The target is a bacterial tRNA CCA-pyrophosphorylase.

Target sequence: MAGHQLLGLGKRDEFLHGLCTPGVRGDGLSVMLWPQPEPTVEDTMTPAGAAPTQICGLSLDDFLVRMEEFHGHASPGVTMGGFMVDAAWRQLGDAPYLNAAVETVVCLPDAVQMLTPCTLGNGFLQVLDWGKFALTLYDRKSLQGARAWLDVSRLEDYPLVANWYLRRPENQAVEKDEVVRAILAGGHGLVRVRPVRMRAGLKDQDKVPTTACPACGEYHPQRQGTLCPACAGQAYYDL

Starting nanobody, numbered sequentially along the chain: EVQLVESGGGVVQPGGSLRLSCVASRISVRNSLIAWYRQTPGNQRDWLATIFFDGWTSYADSVKGRFTVSRDNAKNTVYLQMNSLRPEDTALYYCRDGLRGYWGQGTLVTVSS

Predicted starting complex, target first:
């Protein structure tokens, strides 16, 4: 049921096609009597035997295909991130100036970039290297946001997810596609979301003046000091 | 405040084609996830197709190969091209901003001889 790598061997069609359960009535002559739907997204909390689970408007099959195309392989972190993006967006609602923040460099930036127009390079995605598995979708102008994170109280009902999230030794022997399937089974029930108000100024740092580093001649932001970080001893490489 | 207006429905014979339009206001379809659904009386709305902000598309099995979703950013419009229509495609067709939950009012498609 997982992505391309997880489904490689021809199992993808068999598992994923059985998850769609459409309506059966085909009388279009009564359209004036049809109820107007409440303003809801594809709710993954539907009753048993009802509409299939979706992530950001994608069937689970199409989500897994898109994850394989974007991320390159099946990933528990990107799968979990998919539910987190979906939950945050459902909570946030209308956001004409959508932006995102993630609180880790691992997996969640890809979940945001594959499901939203927010990218690191276009400046609509901020990455905070805090190592916290959480993200926020927000409107840059209204500063209204929705922050999503994992519901730790529910993880113990899904031992494979708990072992993965908590980095327990048991996870080392488990294939990634098994963890992905466990995350899909837990779905939105694993995620907490709450409204938040964003603080101003999250993106202002790159607008400061630049200056030439006296040691290497390369330009860098003045706020970093006289030397660029590499010449100040923070280089990640040797020449 | 977001408005989605469907048009292009009508009566068509089996095997025929129609092109539906969904014109958006107060959102940009370039930065949205727009989906098409259809509904018959007494049933829930069935998802048909989605187009993502980057042009990536997804289709329900029931319409793959017959329906094509596309968009025109300059006209702020999403299209559903429906080919090889069957009597069971008779329904009220809606477009939706799939992440914000806004629905259009629908356009009726009737496939009959």
């Amino acid at each position: 049921m997982a992505g391309h790598q997880l489904l490689g061997l021809g199992k993808r069609d068999e598992f994923l096609h059985g998850l769609c359960t459409p309506g059966v009535r085909g009388d279009g002559l009564s359209v004036m009597l049809w109820p107007q739907p409440e303003p809801t997204v594809e709710d993954t909390m539907t009753p048993a035997g009802a509409a299939p689970t979706q992530i950001c408007g994608l069937s689970l099959d199409d989500f897994l295909v898109r994850m394989e195309e974007f991320h390159g392989h099946a990933s528990p972190g990107v799968t979990m991130g998919g539910f987190m993006v979906d939950a945050a967006w459902r909570q946030l609602g209308d956001a004409p100036y959508l932006n995102a923040a993630v609180e880790t460099v691992v997996c969640l930036p890809d979940a945001v970039q594959m499901l939203t127009p927010c990218t690191l390079g276009n400046g609509f995605l901020q990455v905070l290297d805090w190592g916290k598995f959480a993200l926020t979708l927000y409107d840059r102008k209204s500063l209204q946001g929705a922050r999503a994170w994992l519901d730790v109280s529910r993880l113990e009902d899904y031992p494979l997810v708990a072992n993965w999230y908590l980095r327990r030794p048991e996870n080392q022997a488990v294939e990634k596609d098994e963890v992905v399937r466990a995350i899909l089974a837990g779905g939105h029930g694993l995620v907490r979301v709450r409204p938040v108000r964003m603080r101003a100024g999250l993106k202002d740092q790159d607008k400061v003046p630049t200056t030439a580093c006296p040691a290497c001649g390369e330009y860098h932001p003045q706020r970093q000091g006289t030397l660029c970080p590499a010449c100040a001893g923070q280089a990640y490489y040797d020449l | 405040e977001v408005q989605l207006v469907e048009s292009g429905g009508g009566v068509v014979q089996p095997g025929g084609s129609l092109r539906l339009s969904c014109v958006a206001s107060r959102i940009s379809v370039r930065n949205s996830l727009i989906a098409w659904y259809r509904q018959t009386p007494g049933n829930q709305r069935d998802w048909l197709a989605t187009i993502f902000f980057d042009g990536w598309t997804s289709y329900a099995d029931s319409v793959k190969g017959r329906f094509t979703v596309s968009r025109d950013n300059a006209k702020n419009t999403v299209y559903l091209q429906m080919n090889s229509l069957r009597p069971e495609d008779t329904a009220l067709y809606y477009c939706r901003d799939g992440l914000r939950g806004y629905w259009g009012q629908g356009t009726l498609v009737t496939v009959s001889s």

Nothing here was tested at the bench: all structures and effects on binding are computed predictions.

The first variant paired Asp54Ala in the binder's CDR2 with Arg96Lys in CDR3. The starting design, our current lead, had no reliable pose, so neither old residue had known contacts. The variant's predicted hold on the target was looser. It had no reliable pose either, and the loss could not be pinned on one substitution.

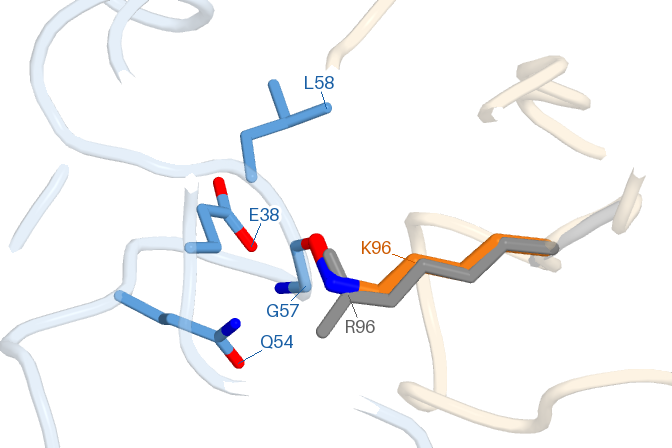
Arg96Lys near the target's Glu38, Gln54, Gly57 and Leu58, with the old side chain gray, the new one orange and target residues blue. These views use one predicted model apiece and draw its polar contacts as dashes; some don't hold up in repeat predictions, and the text doesn't count them.

Asn31Met replaced a small polar residue in CDR1, again without known partners. The modelled interface became neither stronger nor weaker. The longer, greasier side chain did not settle the pose, and the lead stayed as it was.

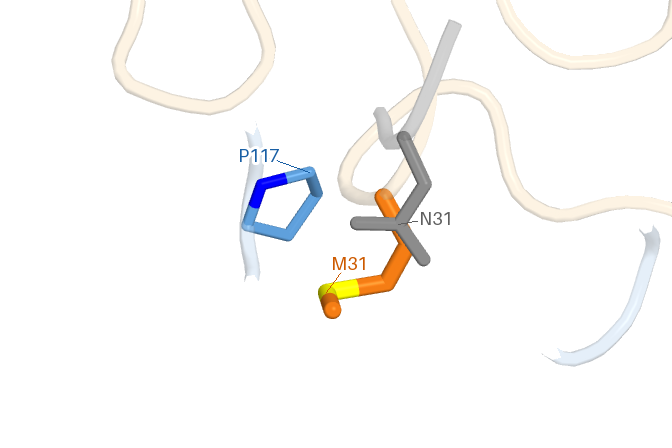
Asn31Met with the target's Pro117.

Asp54Leu swapped the CDR2 carboxylate for a hydrocarbon of similar size. Carrying it, the binder was predicted to be impaired relative to the current lead. No contacts could be assigned, but the result suggested that charge or polarity was useful here.

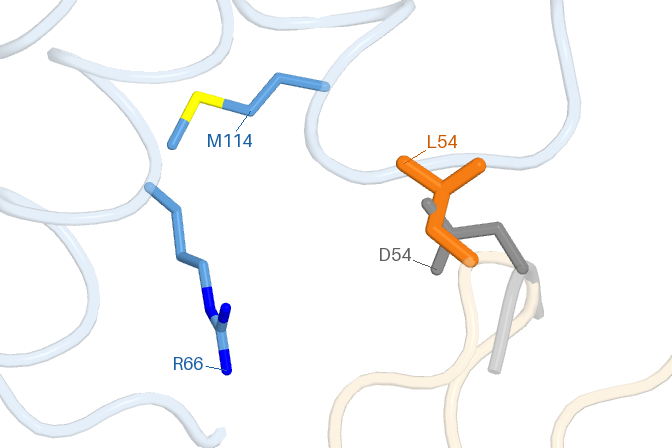
Asp54Leu with the target's Arg66 and Met114.

Thr50Ile, also in CDR2, removed a hydroxyl of unknown role while keeping a branched side chain. It had essentially no effect on predicted binding and was not kept. The binder's placement remained uncertain.

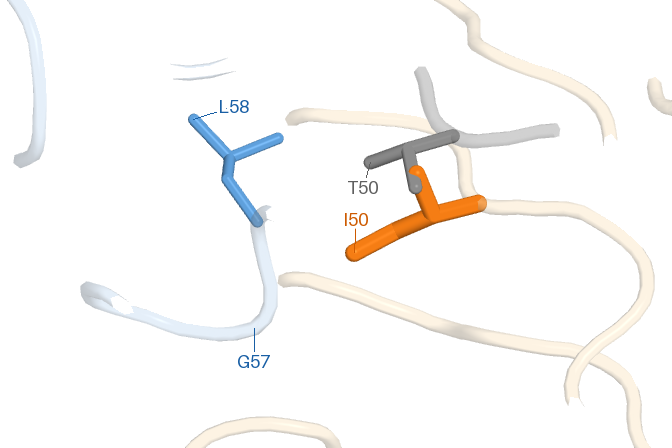
Thr50Ile with the target's Gly57 and Leu58.

Next came Trp56Gly in CDR2 with Leu99Gln in CDR3, neither at a position with established contacts. Judged against the current lead, the computed grip was looser. Both substitutions gave up hydrophobic surface, a plausible cost, though their effects could not be separated.

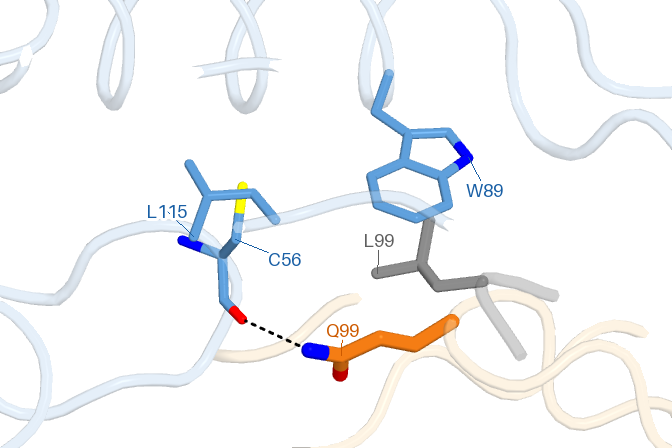
Leu99Gln with the target's Cys56, Trp89 and Leu115.

Ser58Ile put a bulky nonpolar group in place of a small CDR2 hydroxyl. The predicted interface became weaker. Crowding or a lost hydrogen bond might have been responsible, but there was no dependable pose in which to check.

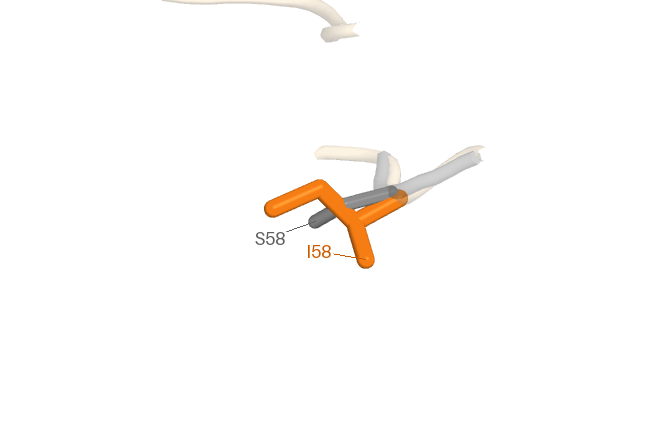
Ser58Ile, with no target residue close enough to draw.

Arg96Asn shortened and neutralized a CDR3 side chain whose partners were unknown. The binder was about unchanged in modelled binding, and the current lead stood. The arginine's charge apparently mattered little in this poorly placed design.

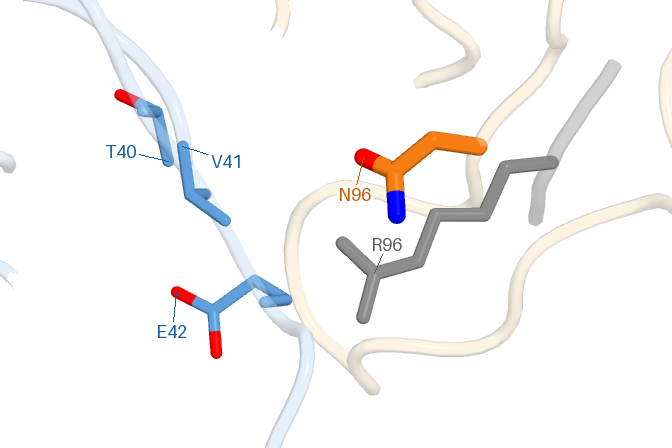
Arg96Asn with the target's Thr40, Val41 and Glu42.

Phe53Leu and Tyr59Leu together replaced two CDR2 aromatic rings, neither with an assigned contact. The pair weakened predicted binding. Either ring could have mattered, and the unresolved pose did not say which.

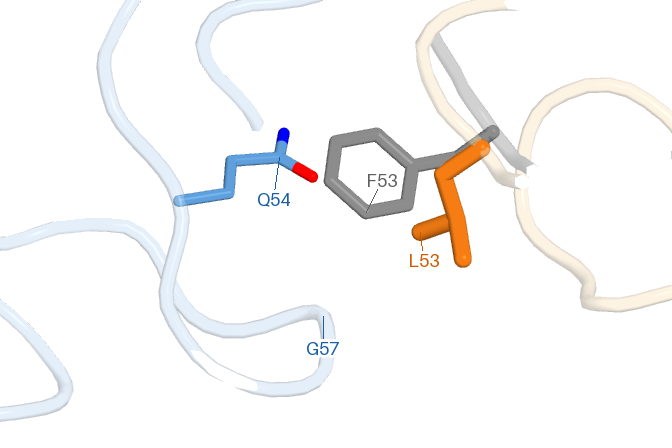
Phe53Leu with the target's Gln54 and Gly57.

Another variant combined Asn31Leu in CDR1 with Gly101Pro in CDR3, both still unplaced against the target. Its computed hold was looser than the current lead's. Proline restricts the backbone far more than glycine and may have strained the loop, but the leucine could not be ruled out.

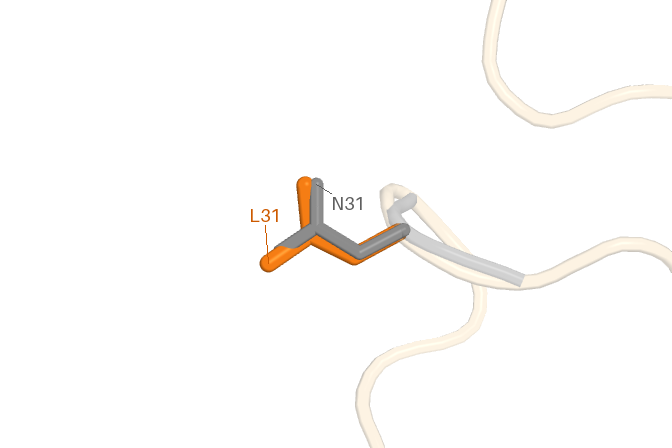
Asn31Leu, with no target residue within drawing range.

Asp54Ile with Arg96Asp removed a negative charge from CDR2 and reversed a positive one in CDR3. The interface was predicted to become weaker. No trustworthy contacts emerged, though the outcome echoed the earlier variants that lost Asp54.

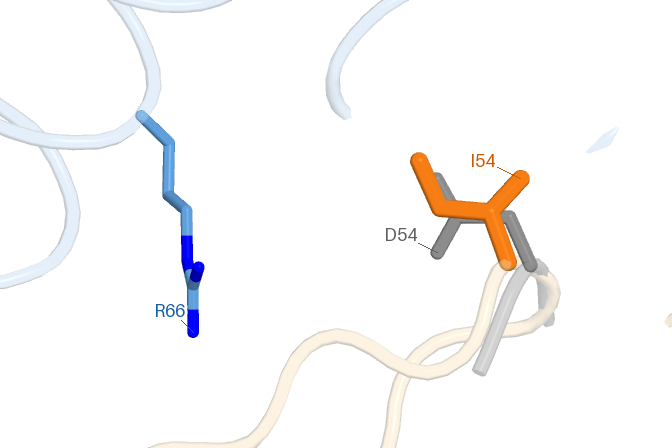
Asp54Ile with the target's Arg66.

Asp54Glu kept the charge and lengthened the side chain by one carbon. With it, the binder was impaired in predicted binding, and its pose stayed uncertain. Since both leucine and glutamate fell short on their own, the position seemed to want aspartate's short reach as well as its polarity.

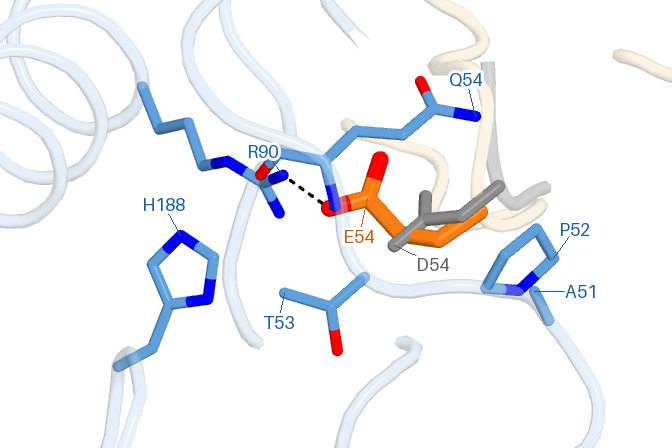
Asp54Glu with the target's Ala51, Pro52, Thr53, Gln54, Arg90 and His188.

Gly98Tyr added a large aromatic side chain to CDR3, where the glycine had no known contacts. It greatly improved predicted binding, and this variant became the current lead. The binder now had a credible pose, with Tyr98 lying against the target's Cys56, Gly57, Asp86 and Arg90 and hydrogen bonding to Asp86. Tyrosine likely suited this mixed patch because its ring supplies packing surface while its hydroxyl can engage a charged neighbor. Glycine offers neither.

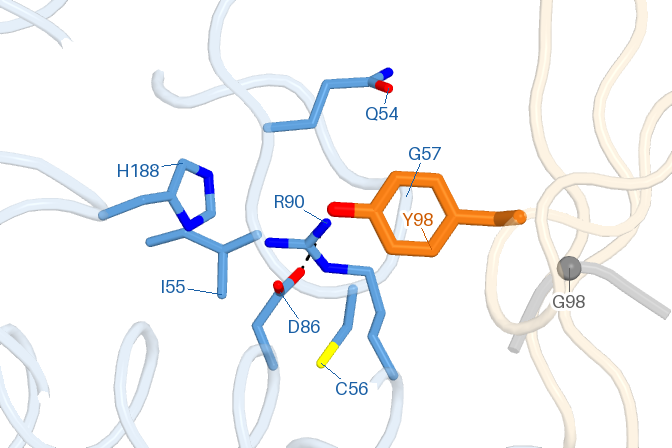
Gly98Tyr with the target's Gln54, Ile55, Cys56, Gly57, Asp86, Arg90 and His188.

On that background came Asn31Met in CDR1 and Tyr59Phe in CDR2. Asn31 had no consistent contact, and Tyr59 only grazed the target's Asp62. The variant's modelled hold was firmer, and both substitutions were carried forward. Met31 rested on the target's Pro117, a natural nonpolar partner, and Phe59 made a backbone hydrogen bond to Asp62. The pose also shifted, and the binder's framework Trp47 lost its contact with the target's Pro52. The gain may have reflected this overall reseating. Asn31Met alone had been neutral, but that was before Tyr98, so neither substitution could claim the credit.

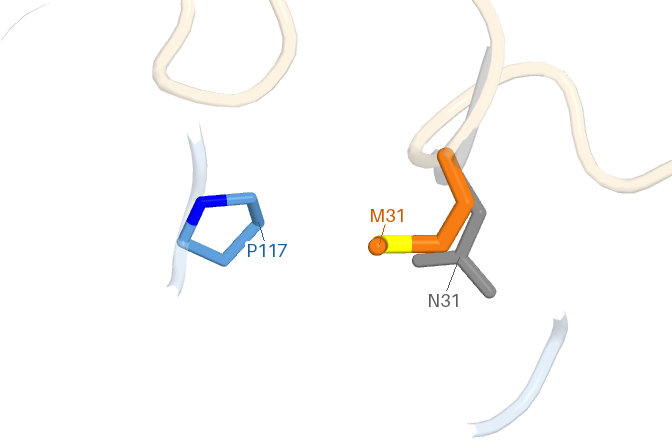
Asn31Met, from the variant paired with Tyr59Phe, with the target's Pro117.

Phe53Pro changed a CDR2 residue that sat against the target's Leu115, Thr116 and Pro117. The predicted interface became much weaker, and the current lead was retained. The variant no longer had a reliable pose. Proline probably could not cover the largely nonpolar patch as the phenyl ring had, and it may also have distorted the loop.

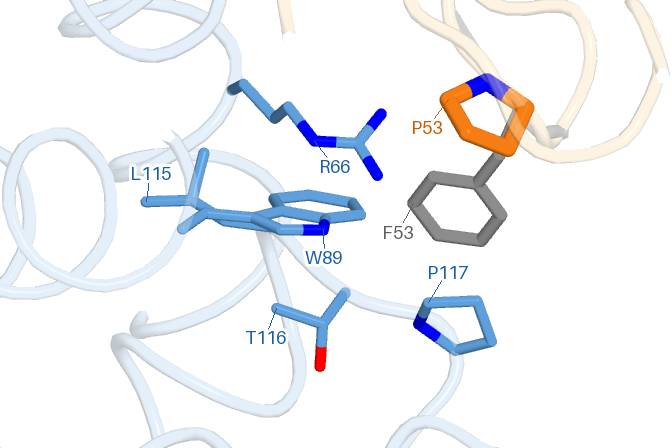
Phe53Pro laid onto the earlier pose, with the target's Arg66, Trp89, Leu115, Thr116 and Pro117.

Phe52Leu trimmed the neighboring ring, which touched the target's Cys56, Leu58, Arg66 and Leu115. Carrying it, the binder was greatly improved in predicted binding and took over as the current lead. Leu52 kept only the contacts with Leu58 and Arg66, and the pose shifted again. Losing contacts does not explain a gain, but the smaller side chain may have let the rest of the binder seat better.

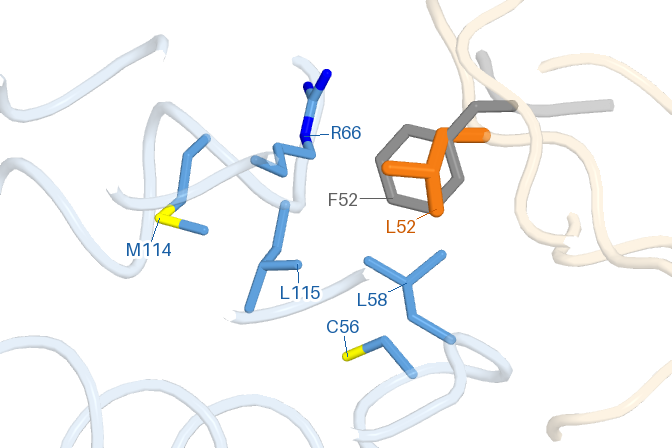
Phe52Leu with the target's Cys56, Leu58, Arg66, Met114 and Leu115.

That variant was the best overall, carrying Asn31Met, Phe52Leu, Tyr59Phe and Gly98Tyr. It was predicted to bind far better than the starting design, with a confidently modelled interface.

Final sequence: EVQLVESGGGVVQPGGSLRLSCVASRISVRMSLIAWYRQTPGNQRDWLATILFDGWTSFADSVKGRFTVSRDNAKNTVYLQMNSLRPEDTALYYCRDYLRGYWGQGTLVTVSS

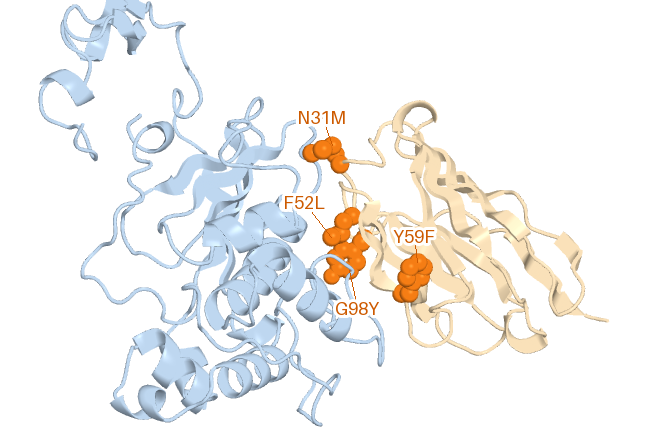
The final complex, with the target pale blue, the binder pale orange and the side chains that differ from the start as orange spheres.

For this target, the predictions favor an interface built mainly from CDR2 and CDR3. In CDR3, they favor tyrosine at position 98, which in the final model packed beside the target's Cys56 and Gly57 and hydrogen bonded to Asp86 and Arg90. Next to it, the binder's Leu99 lay on Trp89 and Arg90, and its Arg100 formed a salt bridge with Asp94.

In CDR2, they favor hydrophobic side chains of the proper size: leucine at 52 against the target's Leu58 and Arg66, and phenylalanine at 53 over Leu115 to Pro117. The binder's Met31 covered the target's Leu98 and Pro117 nearby, though its own contribution was never isolated in this pose.

The target's charged helix was met by polar partners. Its Arg66 formed a salt bridge with the binder's Asp54, its Glu69 took a hydrogen bond from Trp56, and its Asp62 engaged Ser58, the Phe59 backbone and framework Lys64. The predictions therefore favor keeping a short acid at 54 and a small hydroxyl at 58, although both positions were varied only before a reliable pose existed. They argue against glycine at 98, the bulkier phenylalanine at 52, proline at 53, leucine or glutamate at 54, and isoleucine at 58.